User: The surface this minibinder is meant to cover is a patch of loops, with a little strand, on a bacterial acyl dehydratase.

Target sequence: MTRVVRLDELPGLVGQELGVSRWHELTQATVDQFAAATGDHQWIHVDPRRAAAESPWGAPVAHGLLTLGLLPSMITDAVTVDGVDVIVNKGFDKVRLANPVLVGARVRGAVRLASARQRPRGFHEVGLTVTVEVDGQPGTALKAETIFLYHQAAVLAPGCEGAHA

Starting binder: GFAALKAEFDRLVEQMRQLPDDPQRAARLRQYLATLRRLAAELARLPDSPEVRALAGRVKRNIAYVKWQLMEEAEKQ

A model of the two together, with the target as the first chain:
């Protein structure tokens, strides 16, 4: 269930866990699609037979960057911020790819609000800490200190709300 | 049986989750690896079923996790 908060509530929620995403399964098909999109076709990801025989893990592993690429979806699963028309990933203060995620595993992200700061021209700089776990496995797969810019949706004067495009 | 193996696996995962970063970590990881390999072997002897296959998959993934953890411990040396 996605938590819904108002943009103006965020400063009061700093330090709180905002939600946890649904489980995301990292299938071989998904890994192959990521490899095709990025050009990273290393055999440990895309050759299950060779990975089973020769890799240090004895199984194919998902790209660490694929797991990182799921963070926007995990954040959207966990929390929706009302009053926002666009969200832009600005970057990360830190990313740790702590443990491998094997193909076939399920992952989810716990989302904590680390900071919320108003910026010029209707932007709010929002720091989110996302901690990714693997279903049925100890430890953290990935932890990221993310930075997003949330742009405040325009608020029209009373009587003008239906006139915009 | 299956229920006992699942209960043992679930306890092992919880133990691994709580494992401290101290000088005995590698030795404990090797013990966990041995236990996981035994669980895999015992599951392989049960009648095939969706439940057995699912748990065997989780055991296999945790074997890979522990092997990765041991590689990281060796790099500290």
């Amino acid at each position: 269930m996605t938590r819904v908060v108002r943009l103006d509530e965020l400063p009061g929620l700093v330090g709180q866990e905002l939600g946890v995403s649904r489980w995301h399964e990292l299938t071989q098909a998904t890994v192959d699609q990521f490899a095709a999109a990025t050009g990273d076709h290393q055999w440990i990801h895309v050759d299950p037979r060779r990975a089973a025989a020769e890799s240090p893990w004895g199984a194919p592993v998902a790209h660490g960057l694929l797991t990182l690429g799921l963070l926007p979806s995990m954040i959207t699963d966990a929390v929706t911020v009302d009053g926002v028309d666009v969200i832009v990933n600005k970057g990360f203060d830190k990313v740790r790819l702590a443990n491998p995620v094997l193909v076939g595993a399920r992952v989810r992200g716990a989302v904590r609000l680390a900071s919320a700061r108003q910026r010029p021209r209707g932007f709010h700089e929002v720091g989110l800490t996302v901690t990714v776990e693997v279903d049925g496995q100890p430890g953290t797969a990935l932890k990221a200190e993310t930075i997003f810019l949330y742009h405040q949706a325009a608020v029209l004067a009373p009587g003008c709300e239906g006139a915009h495009a | 049986g299956f229920a006992a193996l699942k209960a043992e696996f679930d306890r092992l995962v919880e133990q691994m989750r709580q494992l401290p970063d101290d000088p005995q970590r590698a030795a404990r990881l090797r013990q966990y690896l041995a236990t996981l390999r035994r669980l895999a072997a015992e599951l392989a002897r049960l009648p095939d079923s969706p439940e057995v296959r699912a748990l065997a998959g989780r055991v296999k993934r945790n074997i890979a996790y522990v092997k990765w953890q041991l590689m990281e411990e060796a790099e500290k040396q």

Does binding survive K60R in the binder intact?

Reply: Yes, it is predicted to stay about the same. None of these binders has been made or assayed; all structures and outcomes are computed. Position 60, on binder helix 3, keeps its positive charge. Neither version has a reliable placement on the target, and the starting design remains the baseline, the best design so far.

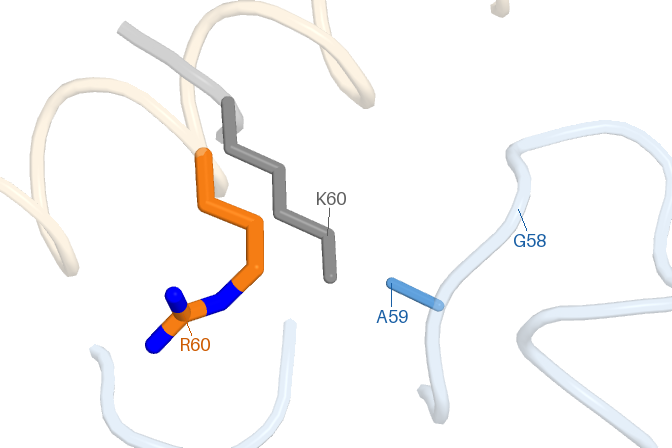
K60R beside target G58 and A59, with the old side chain gray, the new one orange and target residues blue. Throughout, dashed lines are the polar contacts of just the one model drawn; the text counts only contacts that most of the models share.

User: Choose one label for W68D: beneficial, detrimental, or neutral.

Reply: Detrimental, by prediction. A large aromatic side chain on helix 3 becomes a small acidic one. With no trustworthy pose for either, contacts cannot explain the loss. The baseline stands.

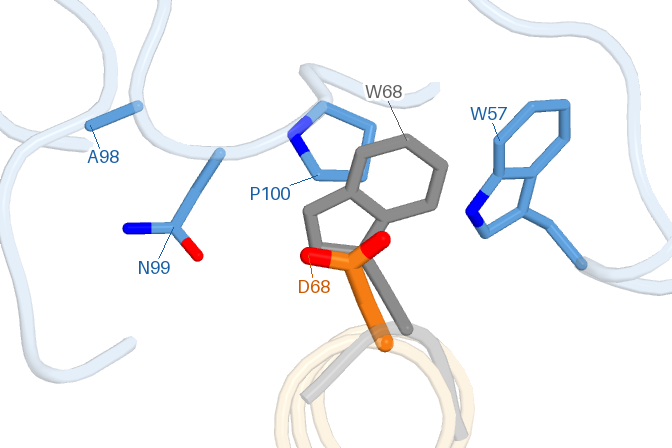
W68D with target W57, A98, N99 and P100.

User: Should I prioritize A54D when choosing which binders to make?

Reply: Yes, prioritize it; predicted binding rises. The binder now settles into a credible pose, although its new aspartate on helix 3 makes no consistent contact. Attraction toward the target's positive R106 may help, but that is an inference. A54D joins the baseline.

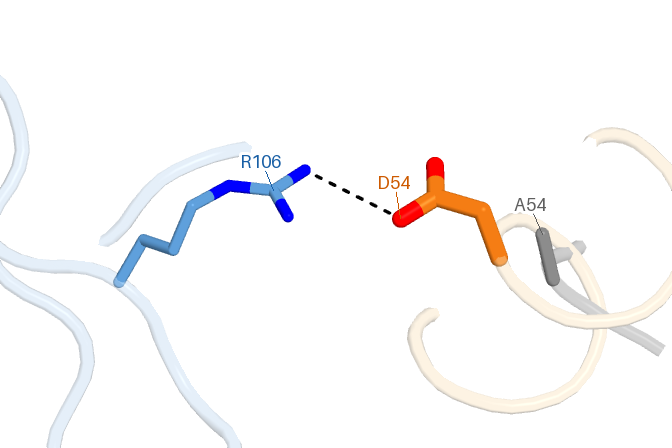
A54D with target R106.

User: Assume R61K is introduced. Is binding predicted to drop?

Reply: Yes, it is predicted to drop sharply. The arginine on helix 3 lies against target L102, G104 and A105, whereas the lysine mutant cannot be placed with confidence. Both are positive, so the difference probably lies in side-chain shape. The baseline keeps R61.

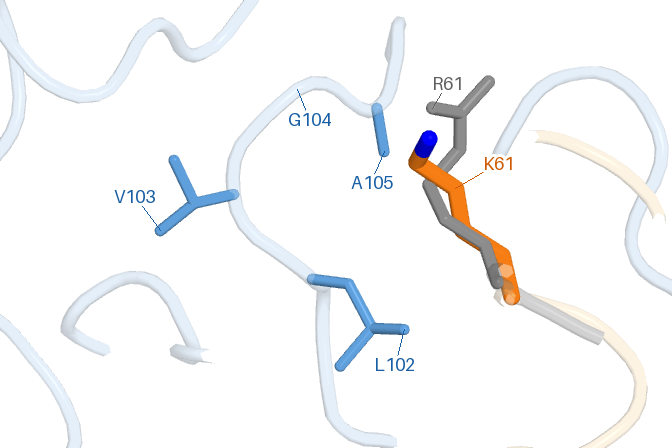
R61K with target L102, V103, G104 and A105.

User: Does binding survive W68H intact?

Reply: Yes, and it is predicted to improve. The tryptophan rests on target P56, W57 and P100. Histidine sits against target N99 and P100 and hydrogen-bonds to the backbone of A98. Binder M71 also gains contact with target W57, while binder V13 leaves target G136 and Q137. The smaller, more polar ring seems better suited to a loop with an available backbone group. W68H is carried forward.

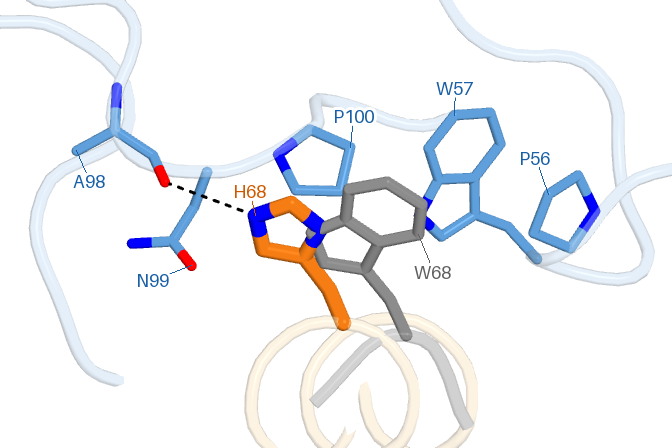
W68H with target P56, W57, A98, N99 and P100.

User: Is R17V beneficial, detrimental, or neutral?

Reply: Detrimental, as modelled. The arginine on helix 1 hydrogen-bonds to the backbone of target Q137 and leans on P138. Valine keeps the proline contact but has no polar group for the bond, which likely explains the loss. Binder R58 no longer sits close to the like-charged target R106, yet that does not compensate. The baseline stays.

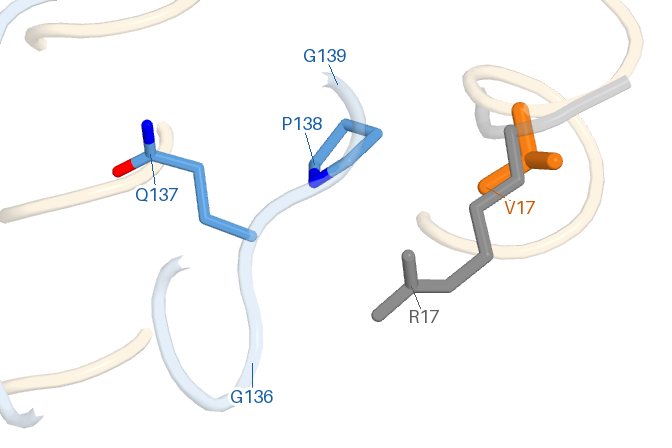
R17V with the target loop from G136 to G139.

User: Does R58N deserve priority?

Reply: No particular reason; predicted binding is essentially unchanged. This helix 3 arginine forms a salt bridge with target D135 but also lies near the positive R106. Asparagine only grazes D135. Losing an attraction and a repulsion together may roughly cancel out, and the change is not kept.

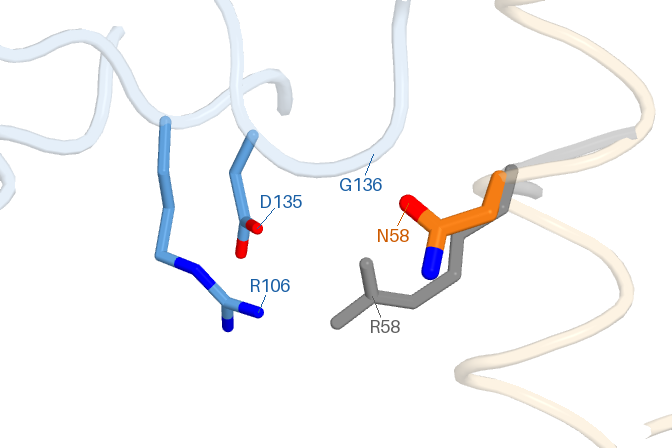
R58N with target R106, D135 and G136.

User: Suppose R61N is introduced. Is binding expected to drop?

Reply: No, it is expected to rise. Arginine contacts target L102 and A105 in this baseline, and asparagine keeps only L102. Elsewhere, however, binder D54 gains a salt bridge with target R106, and binder K67 meets target W57. The shorter, uncharged side chain may let helix 3 seat better along its length. This mutant becomes the baseline.

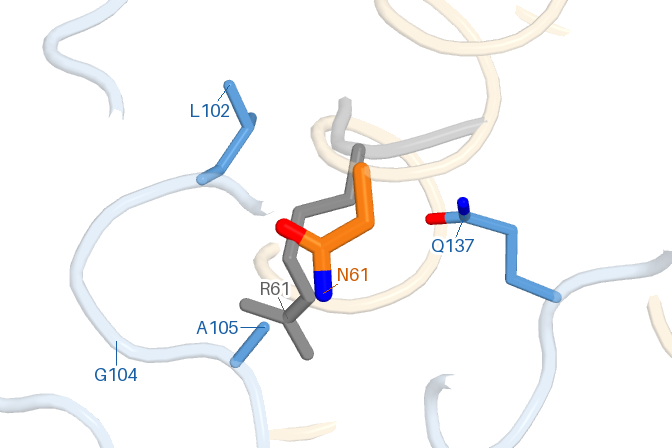
R61N with target L102, G104, A105 and Q137.

User: Does binding come through A64V intact?

Reply: No, it is predicted to weaken. The alanine on helix 3 nestles against target W57 and L102, and valine reaches P100 as well. But binder H68 loses a hydrogen bond it has in this baseline with target W57, binder M71 leaves target P56, and binder K67 trades its W57 contact for a bond to the P56 backbone. The extra bulk appears to disturb its neighbors, so alanine stays.

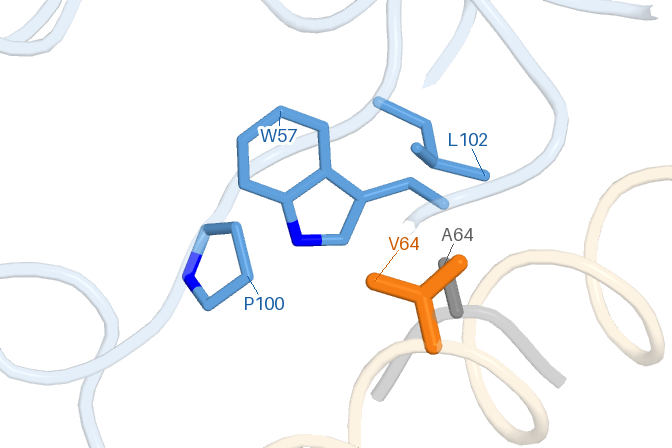
A64V with target W57, P100 and L102.

User: Which label fits R58K: beneficial, detrimental, or neutral?

Reply: Beneficial, with a large predicted gain. Like arginine, lysine forms the salt bridge with target D135 and remains near R106, but it also packs against D135. Its slimmer tip may fit this spot better while preserving the attraction that asparagine gives up, though the contacts change little for so large an effect. R58K enters the baseline.

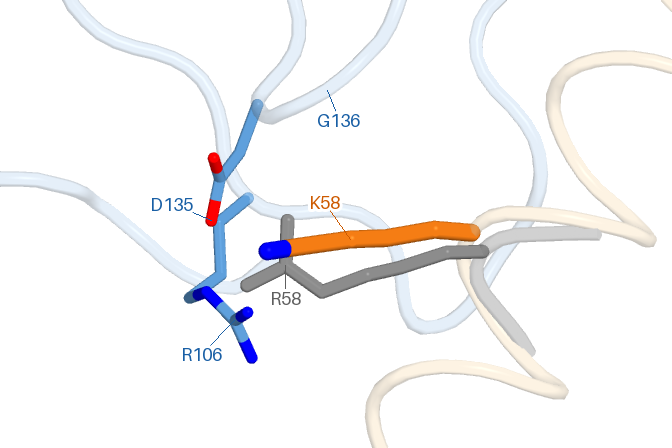
R58K with target R106, D135 and G136.

User: Should I put F9Y high on the list to make?

Reply: No, deprioritize it; computed binding falls steeply. The phenylalanine on helix 1 just brushes target G136, and tyrosine adds a hydrogen bond to that residue's backbone. The contacts do not account for the fall, but they show that an added bond need not improve a design. The baseline keeps F9.

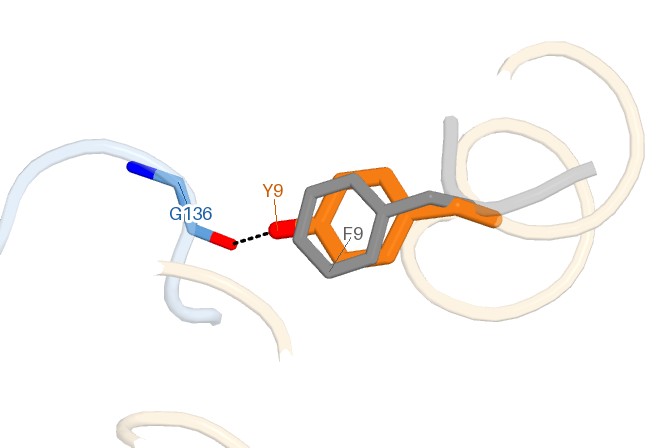
F9Y with target G136.

User: If R17Y is introduced, is binding predicted to drop?

Reply: Yes, it is predicted to drop. Tyrosine reproduces arginine's bond to the target Q137 backbone and its contact with P138, but binder N61 loses touch with target L102. The rigid ring may keep those local contacts at some cost to the overall fit. Arginine stays.

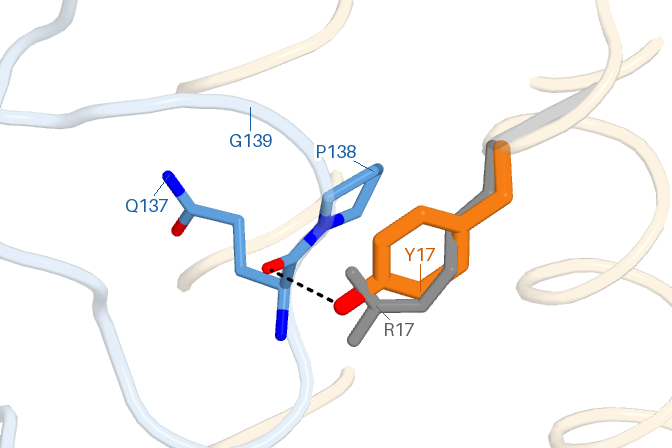
R17Y with target Q137, P138 and G139.

User: Does binding survive H68W intact?

Reply: No, modelled binding weakens. Tryptophan lies against target W57, N99 and P100 but lacks histidine's hydrogen bonds to W57 and the A98 backbone. Binder M71 also loses target W57. Histidine thus outranks tryptophan in two different backgrounds, plausibly through hydrogen bonding, and remains in the baseline.

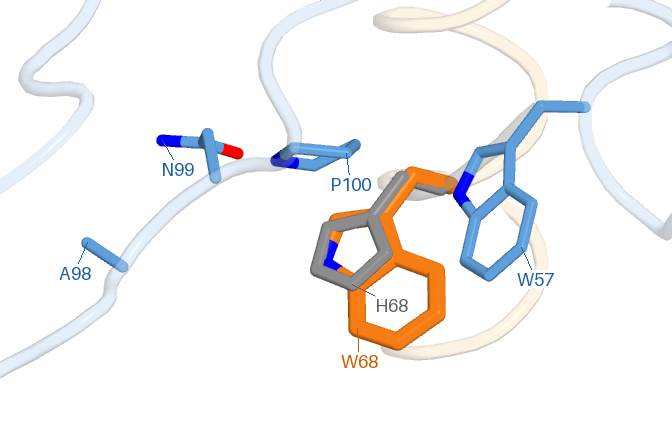
H68W with target W57, A98, N99 and P100.

User: Pick a label for D54P: beneficial, detrimental, or neutral.

Reply: Detrimental, in the prediction. The aspartate's salt bridge with target R106 disappears, and proline makes no lasting contact. Binder K58 is no longer close to R106, but the lost attraction probably outweighs that relief, and proline may also alter the helix backbone. D54 stays.

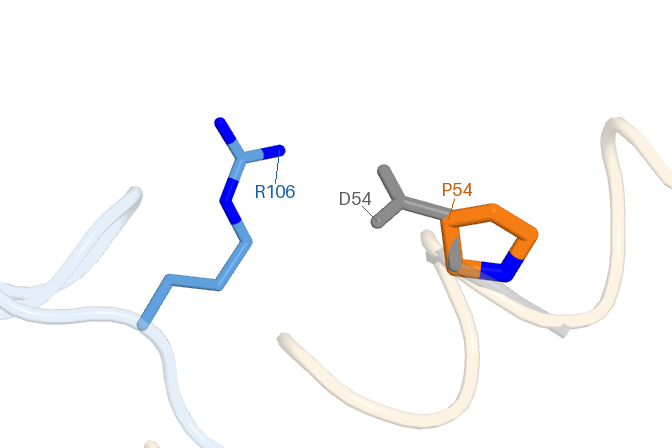
D54P with target R106.

User: Is N61S worth prioritizing?

Reply: Not especially; expected binding is about level. Asparagine rests on target L102, while serine only skims L102, A105 and Q137. Binder K60 comes into contact with L102, perhaps making up the difference. Either small polar residue seems acceptable, and the baseline keeps N61.

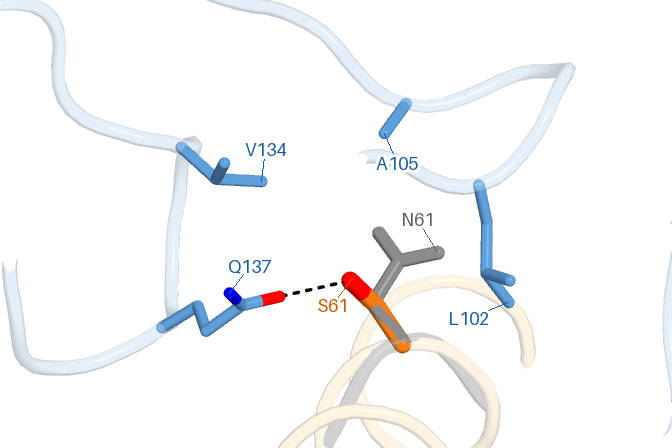
N61S with target L102, A105, V134 and Q137.

User: Assume N62S is introduced. Does predicted binding drop?

Reply: No, it is predicted to stay about level. On helix 3, serine retains asparagine's hydrogen bond to the target G136 backbone but gives up the contact with Q137. Binder F9 and K58 now press against target G136, and binder V13 against target P138, while binder N61 leaves target L102. The preserved bond and these offsetting shifts may explain the tie. The baseline is unchanged.

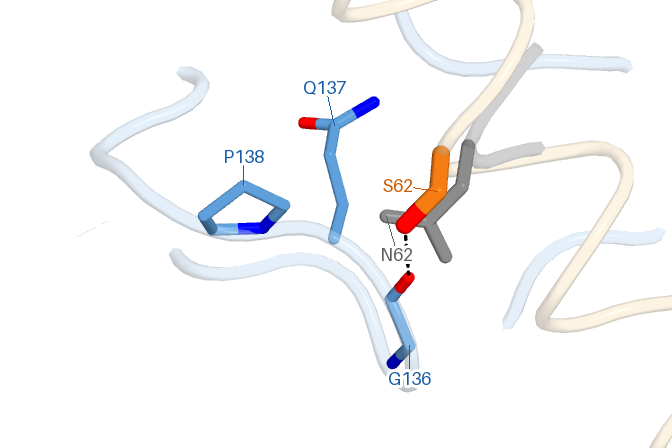
N62S with target G136, Q137 and P138.

User: Which design ranks best overall?

Reply: The one carrying A54D+R58K+R61N+W68H. It is predicted to bind far better than the start, with a confidently modelled interface.

Its sequence is: GFAALKAEFDRLVEQMRQLPDDPQRAARLRQYLATLRRLAAELARLPDSPEVRDLAGKVKNNIAYVKHQLMEEAEKQ

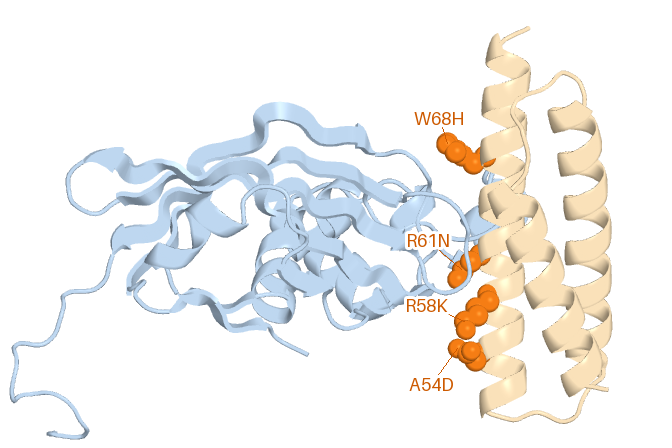
The whole final complex, with the target pale blue, the binder pale orange and side chains that differ from the start as orange spheres.

User: What does this target want from a binder?

Reply: The predictions favor helix 3 carrying most of the interface, with charges matched to the target's: aspartate at binder 54 for target R106, and lysine at binder 58 for target D135. At binder 61 they favor a small polar residue, asparagine or serine, and either also serves at 62, bonding to the target G136 backbone. Farther along, they prefer alanine at 64, against target W57 and L102, and histidine at 68, bonding to target W57 and the A98 backbone. On helix 1, arginine at 17 suits target Q137 and P138.

Other modelled contacts come from positions that no mutant probes. Binder M16 and Y65 meet target P138, binder Y65 and Q69 meet target N99, and binder K67 and M71 meet target W57.

The predictions argue against tyrosine at binder 9, valine or tyrosine at 17, proline at 54, long positive side chains at 61, valine at 64, and tryptophan or aspartate at 68. They also favor judging each site separately, since the same arginine-to-lysine change gives a large predicted gain at 58 and a large predicted loss at 61.